# Tuning a minibinder against a bacterial SufBD core domain protein

The target, a SUF system FeS cluster assembly SufBD core domain-containing protein: MLSIAVASSGQHQDAGAKMYHLAPRTTSKITSKSISRDGGRASYRGLVSISPRAKEARSRVVCDALIMDAKSRSDTYPTNRVLNNEVILEHEAYVSKIGVEQLYYLMSRGMSEAEAQTLIVRGFLEPVVGELPMEYAVELNRLVKLEMEGSVG

The starting binder, 88 residues long: GLRIKYSPNAKRLEAWYEKRGNELVVTVKAGNVTTEFIYPVSPDISDEEAAARLRRDARKIAANMGLTRLTEEYDPDDPNRPLRLTIQ

A model of the two together, with the target as the first chain:
């Protein structure tokens, strides 16, 4: 399961995934990536629930959030609810702020701040975009660029 | 057995329990990730038995994270009732 959210000024994007393991030896994988900018807020409220009969269940969750400025916020609240302890749960949660050094390096190579931010966002999304059919990857990259530039027709 | 991995940057784990009628809820938090272990129990479960389950779950998760130093905060009116565990 894959979720991508971009929250900009005046936006509060609330994403969530609920996975219920009801039988033995079931597996799940959740990848959530979010970007917040210009005072936007992205929230992830995920649940992985392990029922009493779900021994040897395996779940892997990766929550990855990129905060683009000091006015922006990311709230990640992943929860596991475990009624059978014979399970493997892997949860990785990363919250990163855009680094001044990274921005400065790209701008010293001739990029505008907006261009450098867009490149950083594309790099952040690349592992997910690389798994998409090319038509969807091209469209996603176009939409990210428009959102990062704040374009108005 | 129970295996739980959290983000490699988590250097601290906190845990506590709550009696909810016929359920004992043991909560373990590391970084932003919260795990609730839910046990069917008698409403009369002792704090000693609840604390034993709390310590077992917290230590298993801490071992998977390489954390070993346990600190316990106790209810000032009951030295057998831990309020919160920290492992780091």
């Amino acid at each position: 399961m894959l979720s991508i959210a971009v929250a900009s000024s005046g936006q509060h994007q609330d994403a969530g995934a609920k996975m219920y393991h009801l039988a033995p030896r079931t597996t799940s994988k959740i990848t959530s990536k979010s970007i917040s900018r210009d005072g936007g807020r992205a929230s992830y409220r995920g649940l992985v629930s392990i029922s009493p009969r779900a021994k040897e269940a395996r779940s892997r969750v990766v929550c990855d959030a990129l905060i683009m400025d000091a006015k922006s916020r990311s709230d990640t609240y992943p929860t596991n609810r475990v009624l059978n302890n014979e399970v493997i749960l892997e949860h990785e949660a990363y919250v990163s702020k855009i680094g001044v050094e990274q921005l400065y390096y790209l701008m010293s190579r001739g990029m505008s701040e907006a261009e450098a931010q867009t490149l950083i966002v594309r790099g952040f999304l690349e592992p997910v975009v690389g798994e998409l059919p090319m038509e969807y990857a091209v469209e996603l990259n176009r939409l990210v660029k428009l959102e990062m530039e704040g374009s108005v027709g | 057995g129970l295996r739980i991995k959290y983000s490699p940057n988590a250097k601290r784990l906190e845990a506590w329990y709550e009696k909810r009628g016929n359920e004992l809820v043991v909560t373990v938090k590391a970084g932003n990730v919260t795990t609730e272990f839910i046990y069917p129990v008698s409403p009369d479960i002792s704090d000693e038995e609840a604390a034993a389950r709390l310590r077992r779950d917290a230590r298993k998760i801490a071992a998977n994270m390489g954390l070993t130093r346990l600190t316990e905060e106790y209810d000032p009116d009951d030295p057998n009732r831990p309020l919160r565990l920290t492992i780091q």

The site is a run of target strands and loops, met mostly backbone to backbone. Binder residues 2–8 lie along the target's Asn85 to Tyr94, and binder residues 33–39 along its Pro78 to Asn85. Throughout, the residues we number up to 57 are the binder's, and those from 58 upward are the target's.

All structures and binding outcomes here are a model's predictions, not measurements.

## Lys5→Leu

We begin with the binder's Lys5, which rests on the target's Glu90 and makes backbone hydrogen bonds with Leu89 and His91. Predicted binding is unchanged with leucine. Those contacts all survive, and Glu36 gains a salt bridge to Arg81, so the charge at position 5 seems dispensable here.

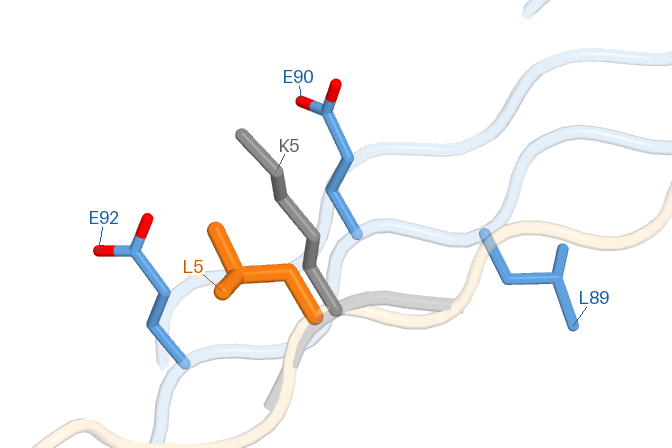
Lys5→Leu beside Leu89, Glu90 and Glu92, with the old side chain gray, the new one orange and target residues blue. In every panel, a dashed line is a polar contact in that particular model; the text counts only contacts that most of the models share.

## Gly1→Ile + Lys5→Arg + Val33→Asn

Alongside Lys5, this variant changes Gly1, which grazes target residues 85–87, and Val33, a loop residue lying against Pro78 and His91. The predicted effect is neutral. Ile1 finds no lasting contact, Arg5 only brushes the target, and Asn33 keeps Pro78. Pro8 leaves Tyr94 while Asn32 reaches Tyr77, perhaps offsetting some of the losses.

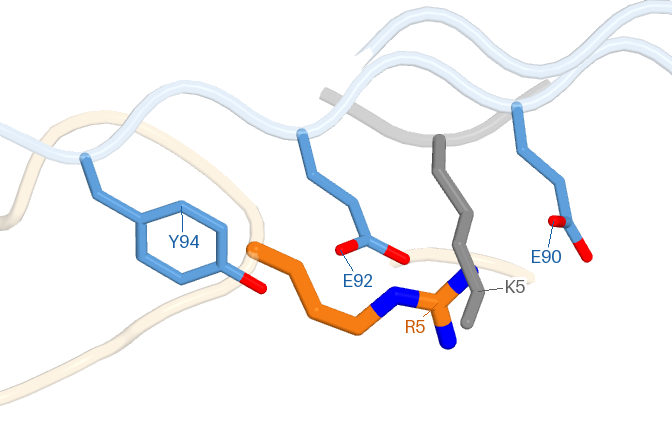
Lys5→Arg near the target's Glu90, Glu92 and Tyr94.

## Arg3→Gln

Arg3, in the binder's first strand, holds the target's Val87 and Leu89 through its backbone. Glutamine is predicted to be tolerated. It keeps that pairing and leans on Ile88, which suggests that the main chain does most of the work here.

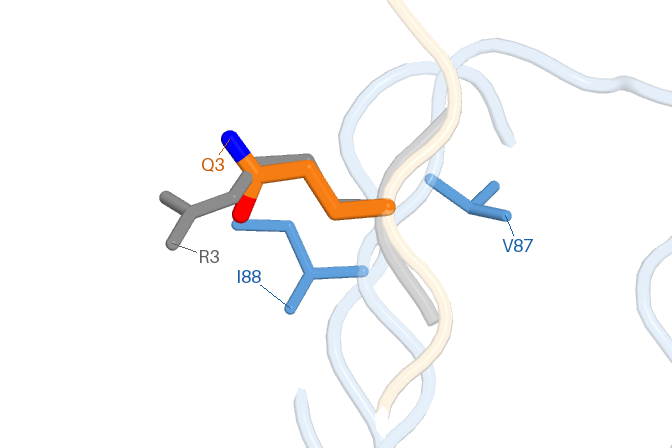
Arg3→Gln with the target's Val87 and Ile88.

## Lys5→Arg + Pro8→Asp + Asp57→Gln

Lys5 lies over Glu90, Pro8 sits against Tyr94, and Asp57, on a helix, skims Asn85. By the model, this variant is about as likely to bind as the start. Arg5 forms a salt bridge with Glu92 and Arg3 settles on Ile88, but Asp8 lets go of the target and Gln57 stays peripheral. Gain and loss may cancel.

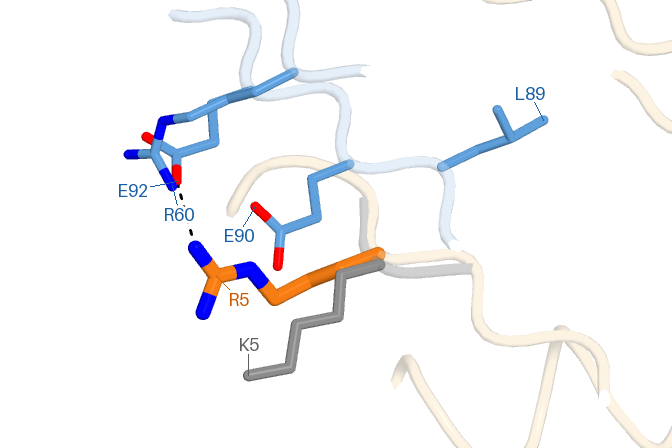
Lys5→Arg among the target's Arg60, Leu89, Glu90 and Glu92.

## Leu2→Glu

Leu2 meets the target's Asn85 through both packing and a backbone hydrogen bond. Glutamate makes no real difference to the prediction. The packing stays, the hydrogen bond goes, and Glu36 pairs with Arg81. This loop position apparently accepts a charge.

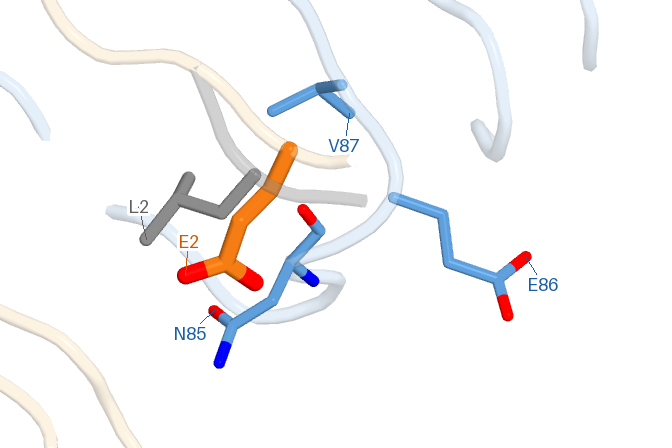
Leu2→Glu near the target's Asn85, Glu86 and Val87.

## Thr34→Ile

The backbone of Thr34 bonds with the target's Pro78 and Asn80. Isoleucine is predicted to bind about equally well. The bonds persist, probably because they need no hydroxyl and both side chains branch alike.

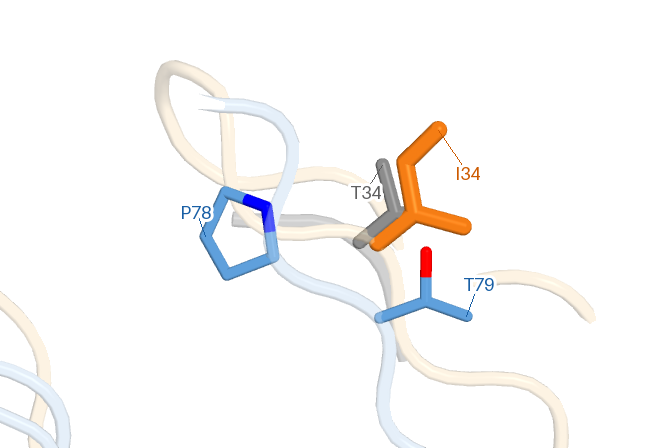
Thr34→Ile beside the target's Pro78 and Thr79.

## Tyr6→Arg

Tyr6 sits in the first strand, only just reaching His91. The model treats arginine as neutral. Arg6 has no stable partner, Ile4 leaves Leu89, and Arg3 loses its bond to Val87. Leu2 moves from Asn85 onto Leu89, possibly compensating.

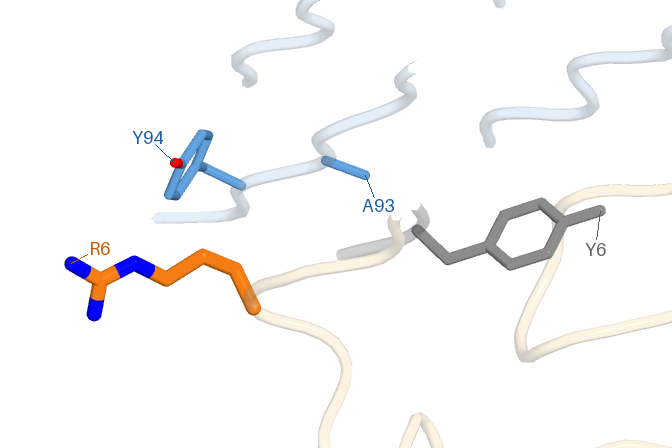
Tyr6→Arg near the target's Ala93 and Tyr94.

## Arg3→Ser + Val33→Gly + Asp57→Glu

Here Arg3 pairs with Val87 and Leu89, Val33 covers Pro78 and His91, and Asp57 lies at the fringe by Asn85. The combination is predicted to be damaging, and we drop it. The model cannot place the binder reliably, so there are no new contacts to read. Glycine may loosen the loop and remove its packing, but we cannot single out any one replacement.

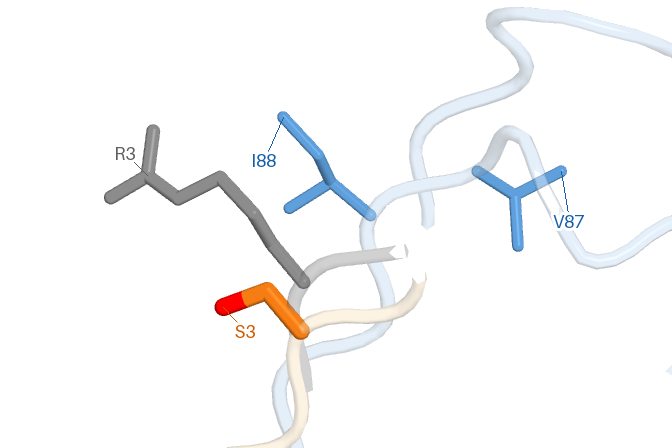
Arg3→Ser with the target's Val87 and Ile88.

## Leu2→Phe + Glu36→Gln + Tyr39→His

Leu2 and Tyr39 both contact Asn85, while Glu36, in the fourth strand, pairs with Asn80 and Val82. Predicted binding holds level. The binder shifts: Phe2 covers Val82 and Leu89, Gln36 pairs with Pro78 and Asn80, and His39 disengages. The first strand also slides, with Gly1 taking over the bonds to Val87 and Leu89. The site seems to allow alternative strand alignments.

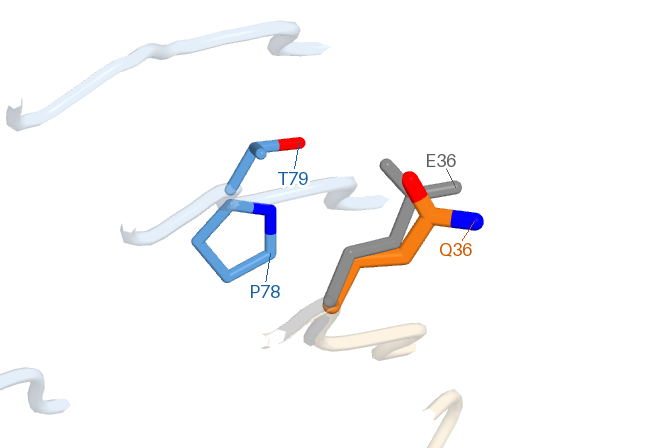
Glu36→Gln beside the target's Pro78 and Thr79.

## Tyr6→Ser + Ser7→Leu + Val33→Thr

All of these residues approach His91. Ser7 bonds to its backbone and to that of Ala93, and Val33 also touches Pro78. The variant is predicted to bind neither better nor worse. Ser6 and Leu7 merely skim His91, Thr33 keeps Pro78, and Asn32 gains Tyr77. Ile4 and Pro8 lose their packing too, so the contacts do not readily explain the tie.

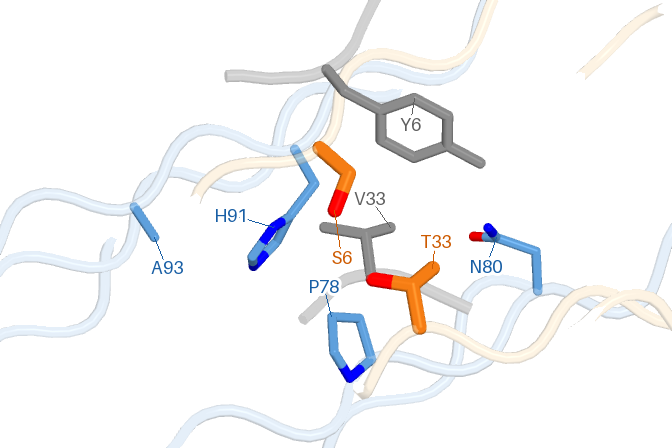
Val33→Thr and Tyr6→Ser with the target's Pro78, Asn80, His91 and Ala93.

## Leu2→Ile + Arg3→Glu + Arg56→Gln

Leu2 holds Asn85, Arg3 pairs with Val87 and Leu89, and the helical Arg56 has no regular partner. These replacements are predicted to be tolerated. Ile2 and Glu3 reproduce the old contacts and Gln56 stays clear, though Tyr39 loses its bond to Asn85. Even a charge reversal at position 3 seems compatible with strand pairing.

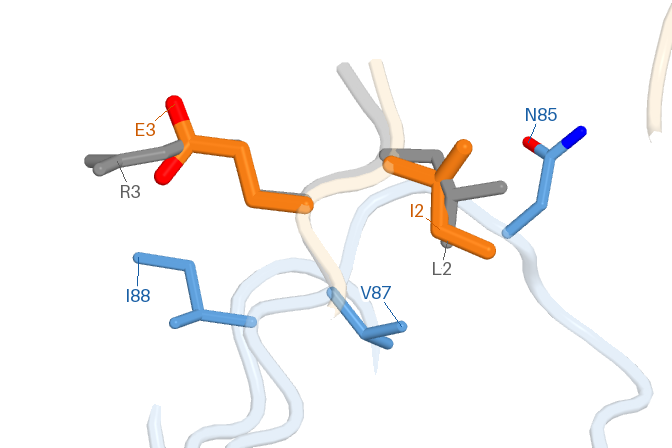
Arg3→Glu and Leu2→Ile along the target's Asn85, Val87 and Ile88.

## Tyr6→Phe

This replacement removes the hydroxyl from the ring that grazes His91. The prediction hardly moves, and the start remains the best design so far. Phe6 touches just as lightly, and Leu2 stops packing on Asn85. The hydroxyl appears to contribute little.

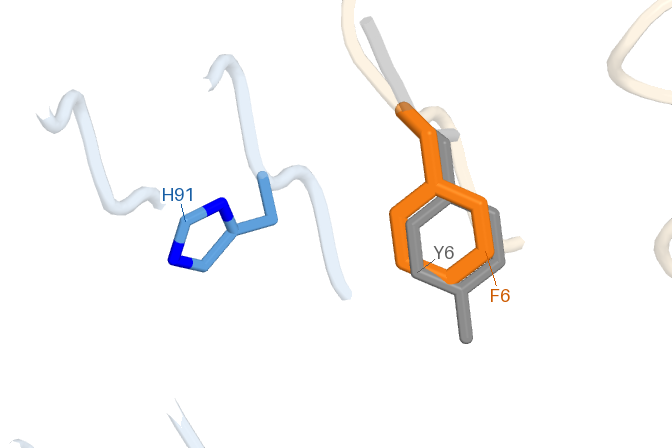
Tyr6→Phe beside the target's His91.

## Val33→His

We return to Val33, resting on Pro78 and His91. With histidine the binder is more likely to bind, by the model, and this becomes the best design so far.

The binder repositions. His33 hydrogen-bonds to Thr76 and packs against Ala93, Asn32 bonds to the backbone of Ser74, Glu23 forms a salt bridge with Arg81, and Leu2 covers Leu89. In exchange, Ile4 leaves Leu89, Ser7 loses its bond to Ala93, and Thr34 loses its bond to Pro78. The imidazole ring can both pack and hydrogen-bond, plausibly bridging target strands that the smaller asparagine and threonine do not join.

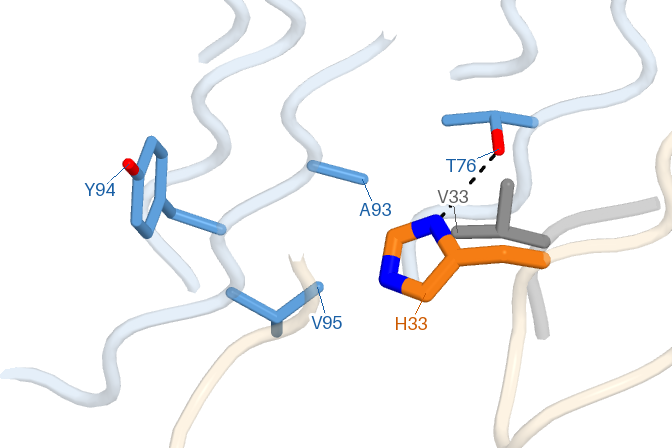
Val33→His among the target's Thr76, Ala93, Tyr94 and Val95.

## Arg3→Glu + Lys5→Arg + Thr35→Pro

In the His33 design, Arg3 bonds to the Leu89 backbone and forms a salt bridge with Glu90. Lys5 pairs with His91 and rests on Glu92, and Thr35 lies against Pro78. The predicted effect is positive, so we carry all three replacements forward.

Glu3 pairs with Val87 and Leu89 and packs on Ile88. Arg5 pairs with Leu89 and His91, lies across Ile88 and takes over the Glu90 salt bridge, despite nearing the like-charged Arg58. Pro35 keeps Pro78 and may stiffen the loop. Fuller strand pairing is a likely reason, although Glu3 and Arg5 each appeared in neutral variants earlier, and no single replacement can take the credit.

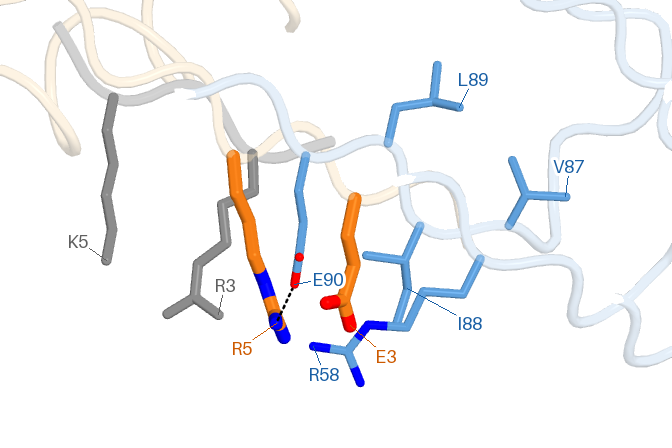
Lys5→Arg and Arg3→Glu with the target's Arg58 and Val87 through Glu90.

## Tyr6→Phe + Pro8→Met + Glu36→Asp

Tyr6 now packs against His91, Pro8 brushes Ala93, and Glu36 bonds with Pro78, Thr79 and Asn80. This set is predicted to be advantageous and gives us a new best design so far.

Phe6 spreads over Leu89, Glu90 and His91, while Met8 stays marginal and Asp36 keeps the glutamate's contacts. Nearby, Asn32 gains Asp75 and Val95, and His33 gains Tyr94. Broader packing may explain the gain, but the replacements arrive together, and Phe6 alone was neutral in the starting design.

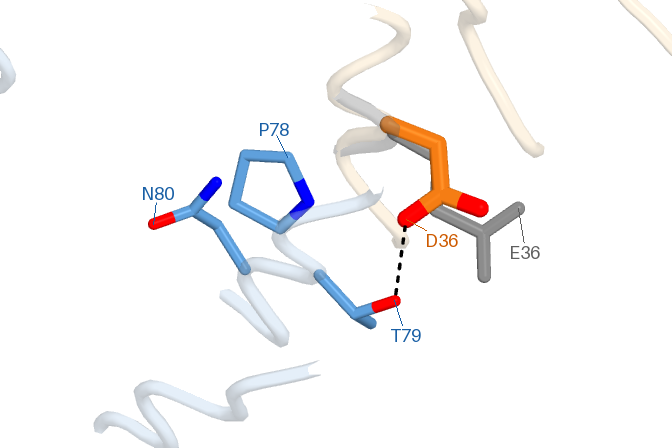
Glu36→Asp against the target's Pro78, Thr79 and Asn80.

## Asp36→Asn

Asp36 pairs with Pro78 and Asn80, and both packs on and hydrogen-bonds to Thr79. Predicted binding is about the same with asparagine, so aspartate stays. Asn36 preserves these contacts, although Glu23 loses its salt bridge to Arg81. Hydrogen bonding seems to matter more than charge at position 36.

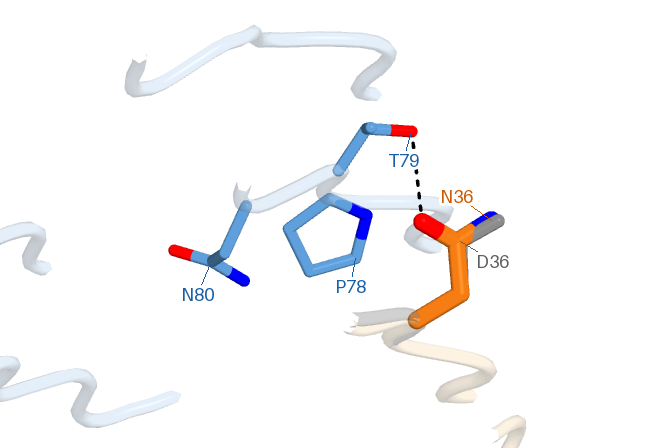
Asp36→Asn against the target's Pro78, Thr79 and Asn80.

## The resulting design

The best design overall carries Arg3→Glu + Lys5→Arg + Tyr6→Phe + Pro8→Met + Val33→His + Thr35→Pro + Glu36→Asp. It is predicted to bind far better than the start, and the model is confident of its interface.

Its sequence: GLEIRFSMNAKRLEAWYEKRGNELVVTVKAGNHTPDFIYPVSPDISDEEAAARLRRDARKIAANMGLTRLTEEYDPDDPNRPLRLTIQ

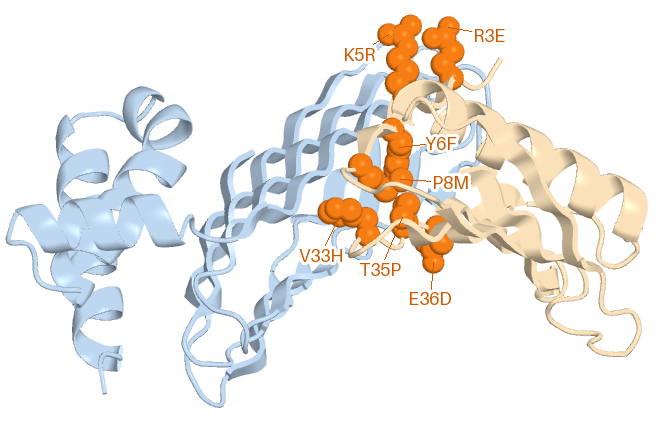
The final complex, with the target pale blue, the binder pale orange and the changed side chains as orange spheres.

## What this target wants

The predictions favor backbone pairing along both flanks of the site. Binder positions 3, 5, 7 and 9 follow the target's Val87 to Val95, and positions 32, 34, 36 and 38 follow its Thr76 to Val82. Side chains at 3, 5 and 36 can vary, and an extra salt bridge does not by itself promise better predicted binding.

The clearest preference is for histidine at 33, bonding to Thr76 and packing on Ala93 to Val95. Around it, the favored design has a polar Asn32 toward Ser74 and Asp75, proline at 35 against Pro78, and a short hydrogen-bonding residue at 36 by Thr79. Hydrophobic side chains at 2, 6 and 37 cover Leu89, and Arg5 meets Glu90, though these roles are not separately established.

What should we avoid? The predictions disfavor Ser3 + Gly33 + Glu57 together, with the stripped-down loop a suspect but unproven cause. They also offer little reason to dwell on positions 1, 56 and 57, which stay at the margins of the interface.